# Fitting a minibinder to a PPOX class oxidoreductase

How can a small helical protein cover greasy side chains while also satisfying the charges and backbone groups beside them? This site on a PPOX class F420-dependent oxidoreductase poses that problem, mixing aromatic and aliphatic surface with arginines and lysines. All structures and binding outcomes here are computed by a structure prediction model, not measured.

Target sequence: MTNSSITPVAFDESLRALLDAKNFASVATLGPDGAPHNSVVWIKREGDTVLFSSTDGRQKLRNLRRDPRVSLTVFDLANPYHSAEIRGTAEILPDADKRLPHELSHKYLGIDPPAEKDEETRLIIRVVPRRVVAFSA

Starting binder, 90 residues: GEEDIEELKKELATEMLLDLPDPDYDDLSAEELKKKIKEVREFVRKYRKQLEKTDNPRRKELIKLGIAFLAMVVAVLEARLRELEEEEEQ

A model of the two together, with the target as the first chain:
């Protein structure tokens, strides 16, 4: 197995700023019949990847377990003519300590998140980019 | 005040972070989607009224953030509803 089988795309400064600001992502995943499914999530950039959180059992996780292809679209809320699409693959990671919801709540709102029920299982979905399409008009 | 801002933050965190408006919409009927859309639109209307009543820049920023998020949620739910309605015509 060589490093060239998965080649991460480096983010430039403009894209990092778009992802680091309090913008929302539309996440596209593939349903069981191949149809696209969208949902809206908070995001956190980690190096040249993008993270979002989900509880287990959601349709987007079932979709990603079957087919890890994912697309994120982000618009700059301050200038919606500045946007990007990140196409990549999802890695699903445990988040037993619920670290990512805590980090996201602080990013967007500056507070600890509300307590969740003990039976709520949180996962980190890491989007490893393969292609970025940016737009600035 | 500061207590009012903290309560708004907690309310927004509940609405935006806990995946409550992130429906498993493949399992929802058209009727269930219409009910969810109505529910989210009521939150948006509530926040639009609050936005009109406040001069506090920090509160305005938080309310605008909530409205933007929930408006995107409505758009996603409406797209799914239209898809289901088109399938029924076949």
């Amino acid at each position: 197995m060589t490093n060239s089988s998965i080649t991460p795309v480096a983010f430039d400064e403009s894209l990092r700023a778009l992802l680091d600001a309090k913008n929302f992502a539309s996440v596209a995943t593939l349903g069981p019949d191949g149809a696209p499914h969208n949902s809206v999530v908070w995001i956190k950039r980690e190096g040249d990847t993008v993270l979002f959180s989900s509880t287990d059992g959601r349709q987007k996780l079932r979709n990603l377990r079957r087919d890890p292809r994912v697309s994120l679209t982000v618009f700059d809320l301050a200038n919606p003519y500045h946007s990007a699409e990140i196409r990549g693959t999802a890695e699903i990671l445990p988040d037993a300590d619920k670290r990512l919801p805590h980090e996201l709540s602080h990013k967007y709102l500056g507070i600890d998140p509300p307590a969740e029920k003990d039976e709520e299982t949180r996962l980190i979905i890491r989007v490893v980019p393969r292609r970025v399409v940016a737009f600035s008009a | 005040g500061e207590e009012d801002i903290e309560e708004l933050k907690k309310e927004l965190a509940t609405e935006m972070l806990l995946d409550l408006p992130d429906p498993d919409y493949d399992d929802l009927s058209a009727e269930e989607l219409k009910k969810k859309i109505k529910e989210v639109r009521e939150f948006v209307r509530k926040y639009r009224k609050q936005l009109e009543k406040t001069d506090n820049p920090r509160r305005k920023e938080l309310i605008k953030l909530g409205i933007a998020f929930l408006a995107m949620v409505v758009a996603v739910l409406e797209a799914r509803l239209r898809e289901l309605e088109e399938e029924e015509e076949q």

Each trial mutates the best design so far, initially this starting binder, and is compared with it.

## The binder against the target's aromatic patch

Is the Asp27→Asn, Phe69→Met variant predicted to be a stronger binder? No, weaker. In helix 4, Phe69 rests against target Phe24, Val40 and Trp42, whereas methionine misses Trp42. Neutralizing loop residue Asp27 also removes its salt bridge to target Arg62. Either loss could matter.

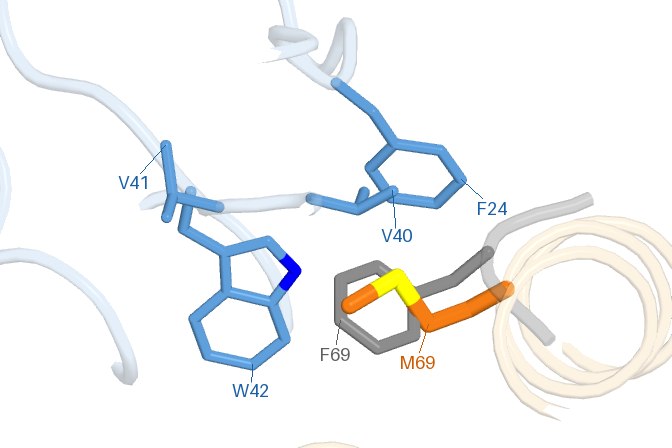
Phe69→Met beside target Phe24, Val40 and Trp42, with the old side chain gray, the new one orange and target residues blue. Here and below, any dashes link polar atoms that lie close in one sampled model; the description keeps to bonds found in a majority of the models.

Should Lys10→Arg, Leu12→Asn, Leu17→Val and Val73→Ala go forward together? No; they are predicted to undermine binding severely, and no reliable pose emerges. Lys10 only grazes the target, but Leu12 in helix 1 covers target Leu109, Leu17 in the following loop meets target Trp42, Pro101 and Pro113, and Val73 in helix 4 touches target Val40. Smaller or polar replacements probably strip away too much nonpolar contact.

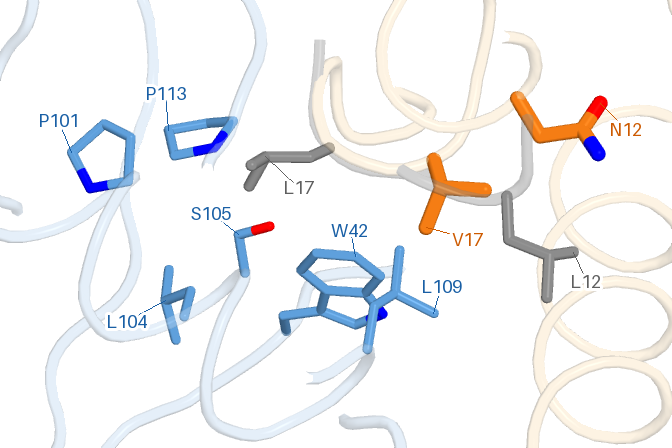
Leu17→Val and Leu12→Asn near target Trp42, Pro101, Leu109 and Pro113.

Do Lys9→His and Tyr25→Met raise, lower or preserve predicted binding? They lower it. In helix 1, histidine keeps Lys9's hydrogen bond to the backbone of target Leu109 and its packing on Leu109 and Ile111. In helix 2, methionine loses Tyr25's contact with target His37 and its hydrogen bond to the target's Asn38 backbone, making that the likelier cost.

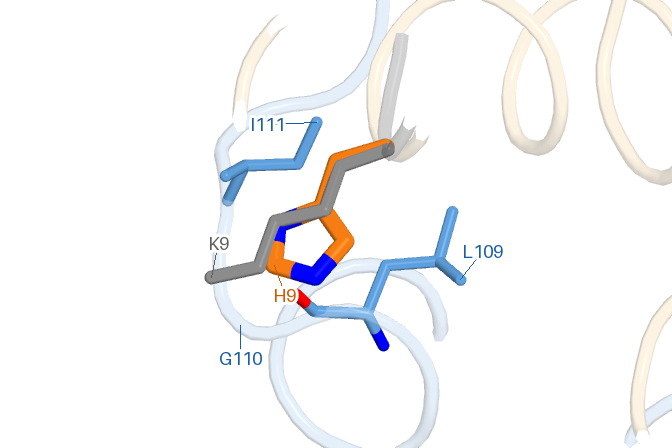
Lys9→His beside target Leu109, Gly110 and Ile111.

Do Asp19→Leu and Phe69→Lys give better predicted affinity? No, much poorer, and the binder cannot be placed with confidence. Loop residue Asp19 has no stable contact to lose. Lysine at 69, however, would put a charge against the target's Phe24, Val40 and Trp42, where it would probably give up water with little in return.

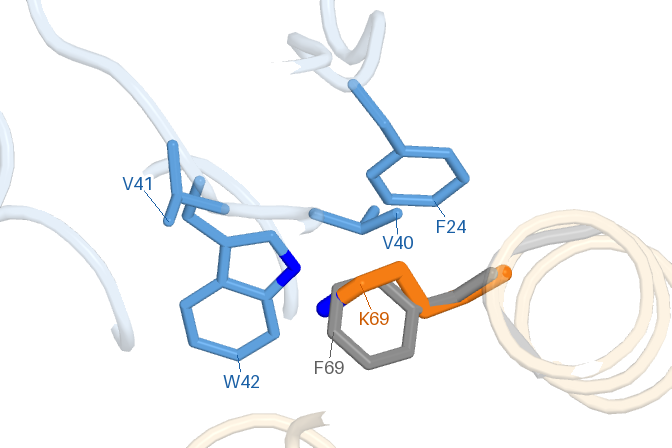
Phe69→Lys near target Phe24, Val40 and Trp42.

If I introduce Leu17→Gln and Phe69→Ile, does predicted binding go down? Yes, sharply, leaving no dependable pose. Both original side chains touch target Trp42. Glutamine is polar and isoleucine lacks a broad ring, so the pair may loosen the hold on that tryptophan from two directions.

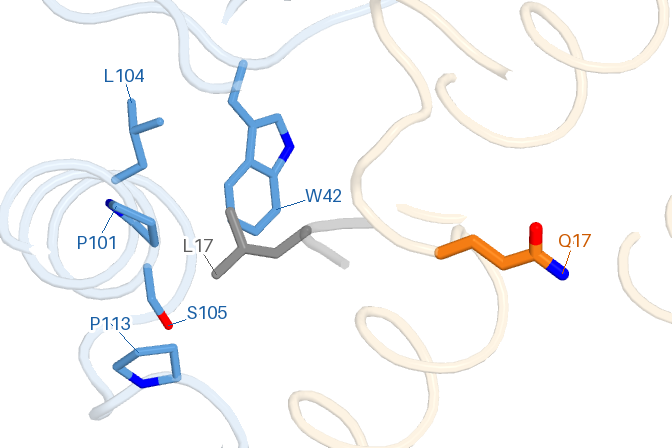
Leu17→Gln, with the variant laid onto the earlier pose, near target Trp42, Pro101 and Pro113.

## The faces of helices 1 and 4

Is the Leu12→Ala, Leu17→Val variant predicted to bind more strongly? No, far more weakly, with its position uncertain. Both replacements are nonpolar but shorter. This suggests that greasiness alone is insufficient, and that at least one leucine needs its length, for target Leu109 or for the target's Trp42 region.

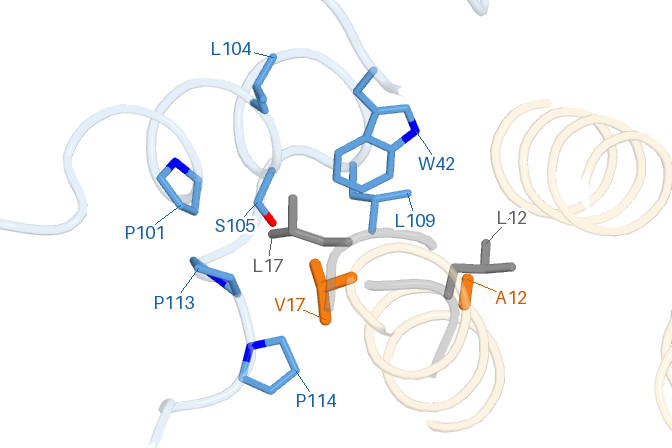
Leu17→Val and Leu12→Ala near target Trp42, Pro101, Leu109 and Pro113.

Should Ala68→Gly and Met72→Gln be kept for affinity maturation? No; they seem to undermine predicted binding, and no trustworthy pose results. Ala68 touches target Leu77, while Met72 lies against target Phe24 and Val40. Glycine removes a methyl group and tends to destabilize helices, and glutamine brings an amide to a nonpolar surface. Both could contribute.

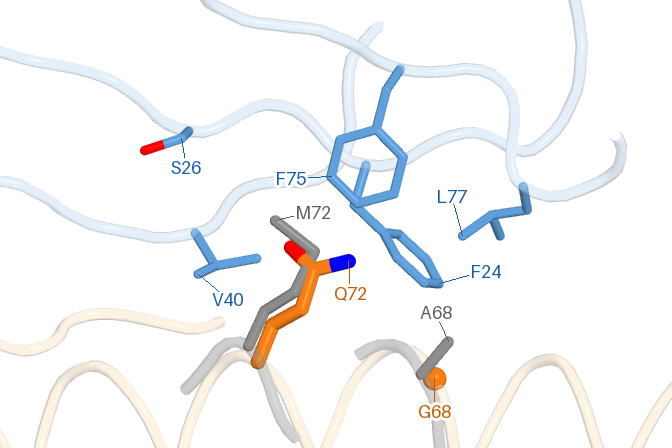
Met72→Gln and Ala68→Gly near target Phe24, Val40 and Leu77.

Do Lys9→Arg, Asp19→Tyr, Leu65→Ile and Ala68→Leu raise, lower or preserve modelled binding? They lower it. Arg9 retains the lysine's contacts, Tyr19 finds no lasting partner, and Leu68 adds target Phe24 to Leu77. But Ile65 in helix 4 keeps only target Phe24, losing Tyr108, and binder Leu18 leaves target Pro114 and Glu116. Added bulk may simply redistribute the packing.

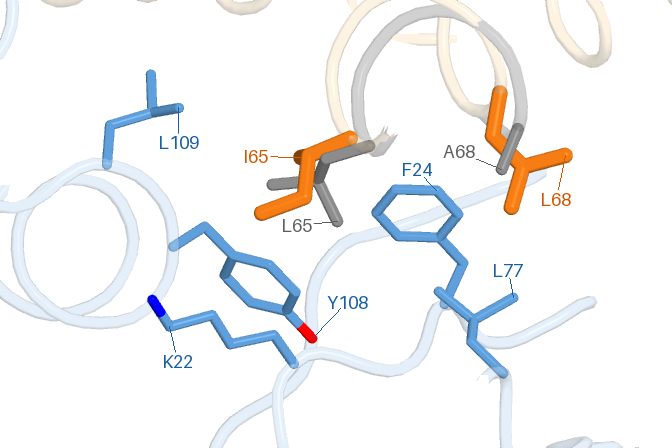
Leu65→Ile and Ala68→Leu near target Phe24, Leu77 and Tyr108.

Do Met16→Tyr, Asp19→Tyr, Leu65→Tyr and Val76→Ser give better predicted affinity? No, poorer. In helix 1, Tyr16 keeps target Trp42 but loses Phe24. Tyr65 trades target Phe24 and Tyr108 for Leu77, Ser76 only brushes target Asn38 where valine packed, and Tyr19 stays unengaged. The binder shifts, and its Leu12 and Leu17 leave target Leu109 and Trp42, respectively. The rings may fit poorly here.

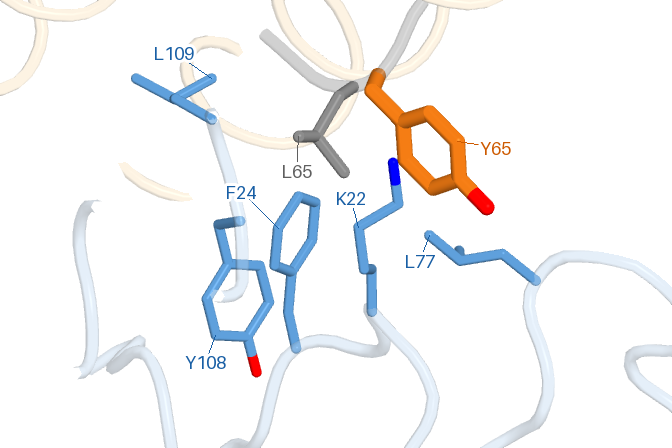
Leu65→Tyr near target Phe24, Leu77 and Tyr108.

If I introduce Phe69→Gly and Met72→Arg, is binding expected to go down? Yes, steeply, and the model finds no convincing pose. Both original residues cover target Phe24 and Val40. Deleting the ring and placing a charge one helical turn away probably dismantles this nonpolar contact.

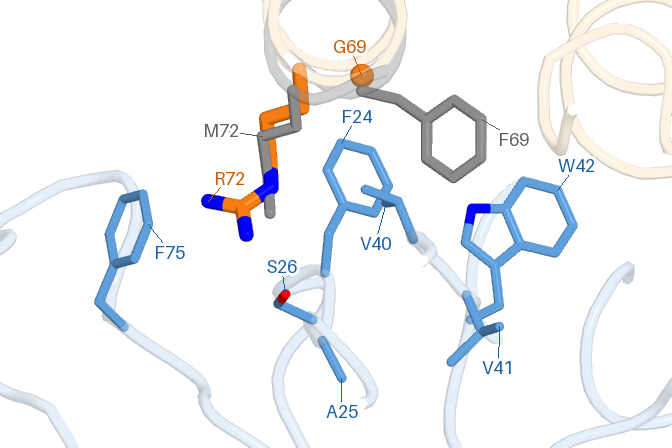
Met72→Arg and Phe69→Gly near target Phe24, Val40 and Trp42.

## Helix 2 and the residues leading into it

Is the Pro23→Asp, Asp26→His variant predicted to be a stronger binder? Yes, much stronger, and it becomes the best design so far. In helix 2, Asp26's hydrogen bond to target His37 gives way to histidine packing against that ring. Position 23 makes no stable contact before or after, while binder Met16 moves from target Phe24 to Leu109. Ring packing or a change in the helix 2 backbone may help, but the contacts do not explain so large a gain.

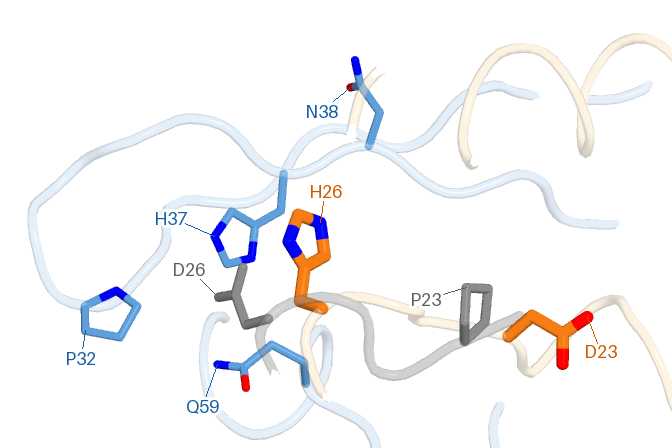
Asp26→His and Pro23→Asp near target His37, Asn38 and Gln59.

Should Ala13→Leu and Met16→Arg join those mutations? No; together they are predicted to undermine binding badly. In helix 1, Leu13 extends alanine's contact with target Pro114 to Trp42, Leu109, Ile111 and Pro113. Arg16, however, abandons methionine's packing on target Trp42 and Leu109, and binder Leu12 also loses Leu109. A charge in this greasy region is the likelier problem.

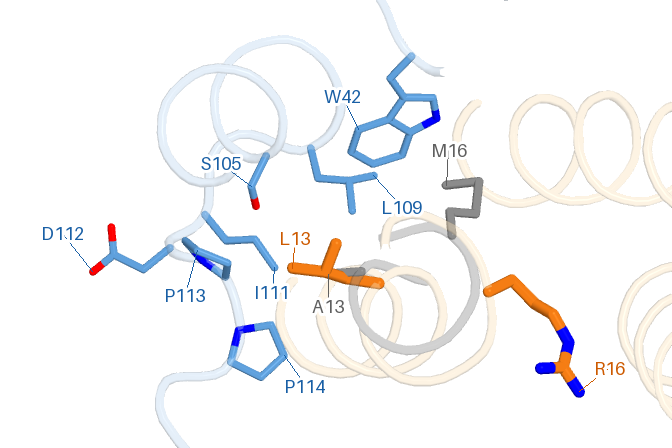
Ala13→Leu and Met16→Arg near target Trp42, Leu109, Ile111, Pro113 and Pro114.

Do Leu12→Arg, Leu18→Asn, Asp24→Glu and His26→Gly raise, lower or preserve predicted binding? They lower it greatly, and the pose changes. Arg12 still touches target Leu109. In the loop, Asn18 exchanges packing on target Pro114 and Glu116 for hydrogen bonds to Arg58 and Arg122. Glu24 loses target Gln59, and Gly26 loses target His37. The new polar contacts apparently cannot repay the lost packing, though no single mutation is isolated.

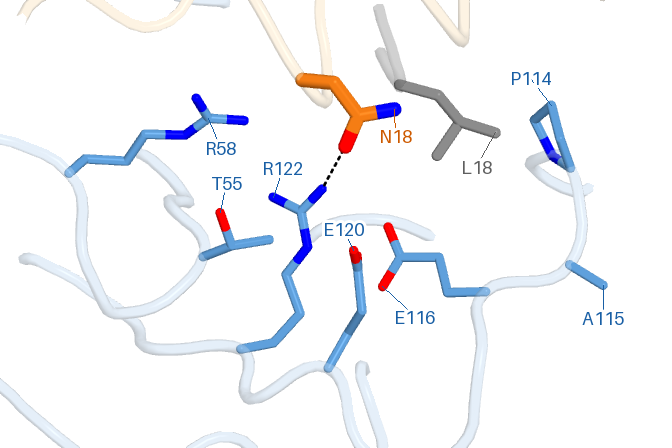
Leu18→Asn near target Arg58, Pro114, Glu116 and Arg122.

## The target's Leu109 edge and the binder's loop

Do Lys9→Leu and Leu65→Val give better computed affinity? No, much poorer. Leu9 still packs on target Leu109 and Ile111 but cannot donate lysine's hydrogen bond to the Leu109 backbone. Val65 keeps target Phe24. Binder Met16 also loses target Leu109, and the backbone of binder Leu17 loses its hydrogen bond to target Arg122. Lys9's polar tip may help position this whole stretch.

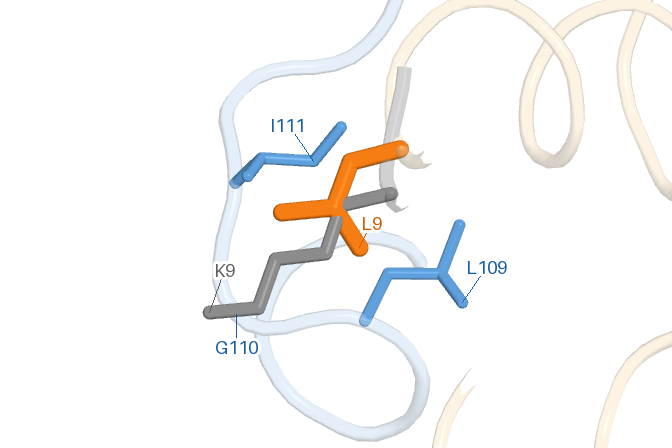
Lys9→Leu beside target Leu109, Gly110 and Ile111.

If I introduce Glu6→Val, Leu17→Met, Asp22→Leu and Met72→Ile, does predicted binding go down? Yes, it drops. Position 6 in helix 1 gives up only a glancing contact. Met17 keeps target Trp42 and reaches nearby prolines and Ser105, but loses the hydrogen bond to Arg122. In helix 2, Leu22 forfeits aspartate's contacts with target Arg58. Ile72 retains target Phe24 and Val40, yet binder Phe69 and Val73 lose target Trp42 and Val40, respectively. These scattered losses may outweigh methionine's reach.

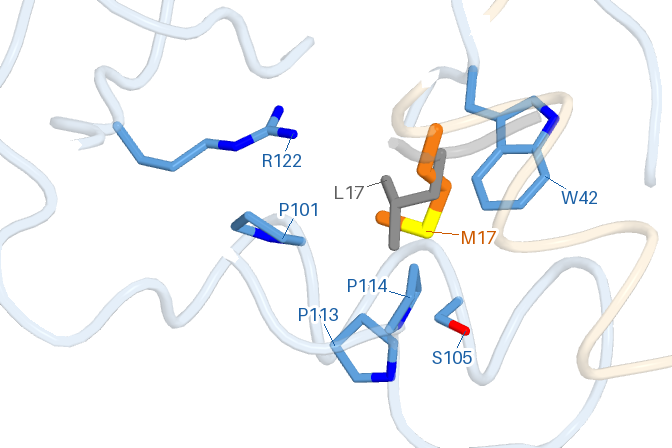
Leu17→Met near target Trp42, Pro101, Ser105, Pro113 and Pro114.

Is the Lys9→Glu, Leu18→Lys, Phe69→Tyr, Val76→Ile variant predicted to bind more strongly? No, more weakly. Glu9 keeps target Ile111 but loses Leu109, whose backbone carbonyl needs a hydrogen bond donor. Lys18 swaps its packing for a backbone hydrogen bond to target Arg58, and Tyr69 loses target Trp42. Ile76 adds target Ser39, and binder Leu20 pairs its backbone with target Val40, but these gains appear insufficient.

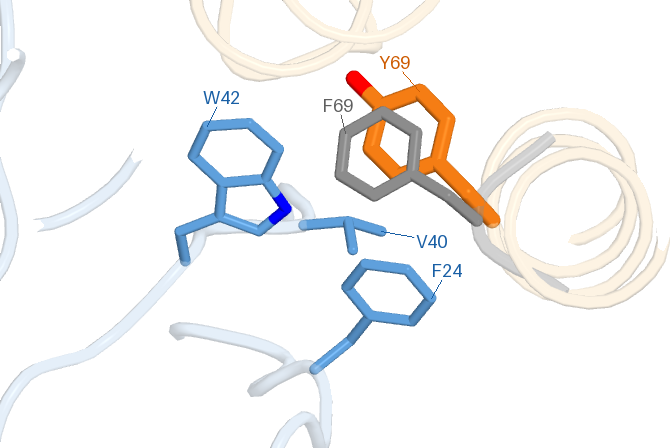
Phe69→Tyr beside target Phe24, Val40 and Trp42.

Should Lys9→Met and Ala13→His be carried forward? No; they are predicted to weaken binding greatly. Met9 touches only target Ile111, losing both packing and hydrogen bonding at Leu109. His13 adds target Leu109 and Pro113 to Pro114, but binder Met16, Leu18 and Val76 each lose a contact. The missing donor at 9 may matter again, as may a polar ring among nonpolar neighbours.

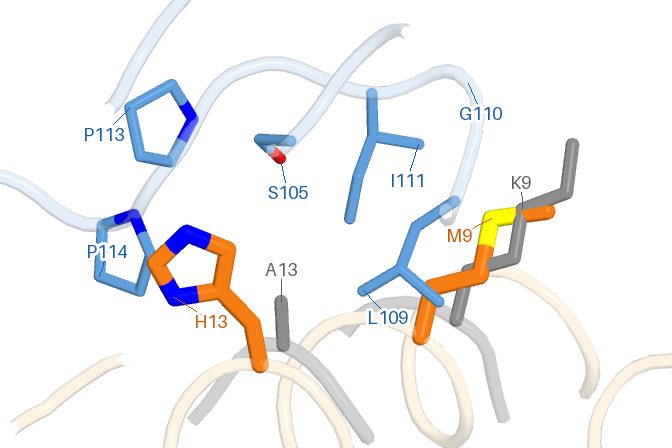
Ala13→His and Lys9→Met near target Leu109, Ile111, Pro113 and Pro114.

Do Ala13→Leu, Leu18→Tyr, Leu20→Met and Asp24→Glu raise, lower or preserve predicted binding? They raise it, giving a new best design so far in a shifted pose. Leu13 again spreads across the target's Trp42, Leu109, Ile111 and nearby prolines, this time with binder Met16 intact. Tyr18 leaves target Pro114 and Glu116 for Trp42, Pro101, Leu104 and Ser105, replacing binder Leu17's packing on Trp42. Position 20, previously unengaged, now packs on target Ser39 and Val40, while Glu24 loses target Gln59.

The backbones of Tyr18 and Met20 also hydrogen bond to those of target Trp42 and Val40, respectively. Pairing with a target strand while covering nonpolar surface plausibly explains the gain, although the credit belongs to the combination.

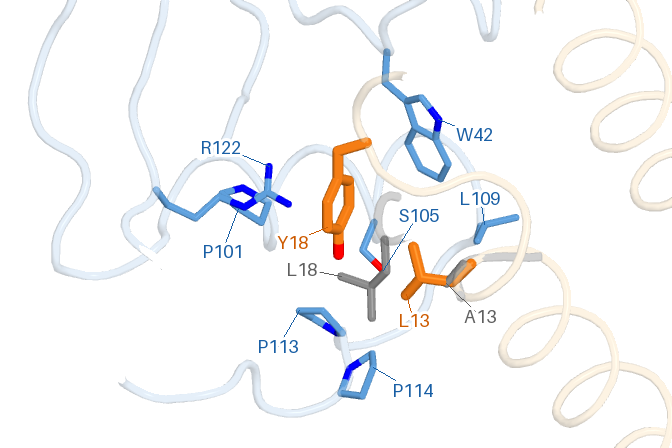
Leu18→Tyr and Ala13→Leu, with the old binder laid onto the new pose, near target Trp42, Pro101, Leu109 and Pro113.

## The whole interface

The best design overall carries Ala13→Leu, Leu18→Tyr, Leu20→Met, Pro23→Asp, Asp24→Glu and Asp26→His. It is predicted to bind far better than the start, with a confidently modelled interface.

Final binder: GEEDIEELKKELLTEMLYDMPDDEYHDLSAEELKKKIKEVREFVRKYRKQLEKTDNPRRKELIKLGIAFLAMVVAVLEARLRELEEEEEQ

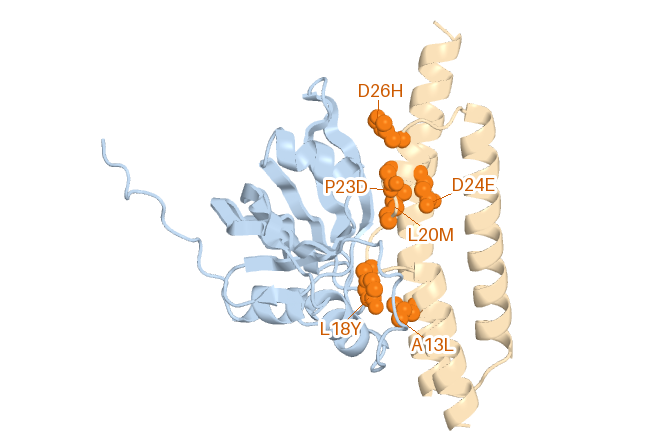
The final complex, with the target pale blue, the binder pale orange and side chains that differ from the start as orange spheres.

The predictions favor a nonpolar core with polar partners at its edges, though combined mutations make each preference an inference. Binder Leu12, Leu13 and Met16 cover the target's Leu109 and Trp42 region, beside Lys9, which offers both a greasy stem and a hydrogen bond donor. Binder Leu65, Phe69, Met72 and Val73 cover the patch around target Phe24 and Val40. Every replacement tried at 69 either loses target Trp42 or leaves the pose uncertain.

In the loop, the predictions favor Leu17, aromatic Tyr18 and Met20, with their backbone paired along a target strand. Acidic residues suit the basic edge: binder Asp19 forms salt bridges with target Arg58, Lys60 and Arg122, binder Asp22 with Lys60, and binder Asp23 with Arg58. Binder His26 supplies a ring against target His37.

The predictions argue against charges at binder positions 16, 69 and 72, against shortening Leu12 and Leu17 together, and against removing the donor at position 9.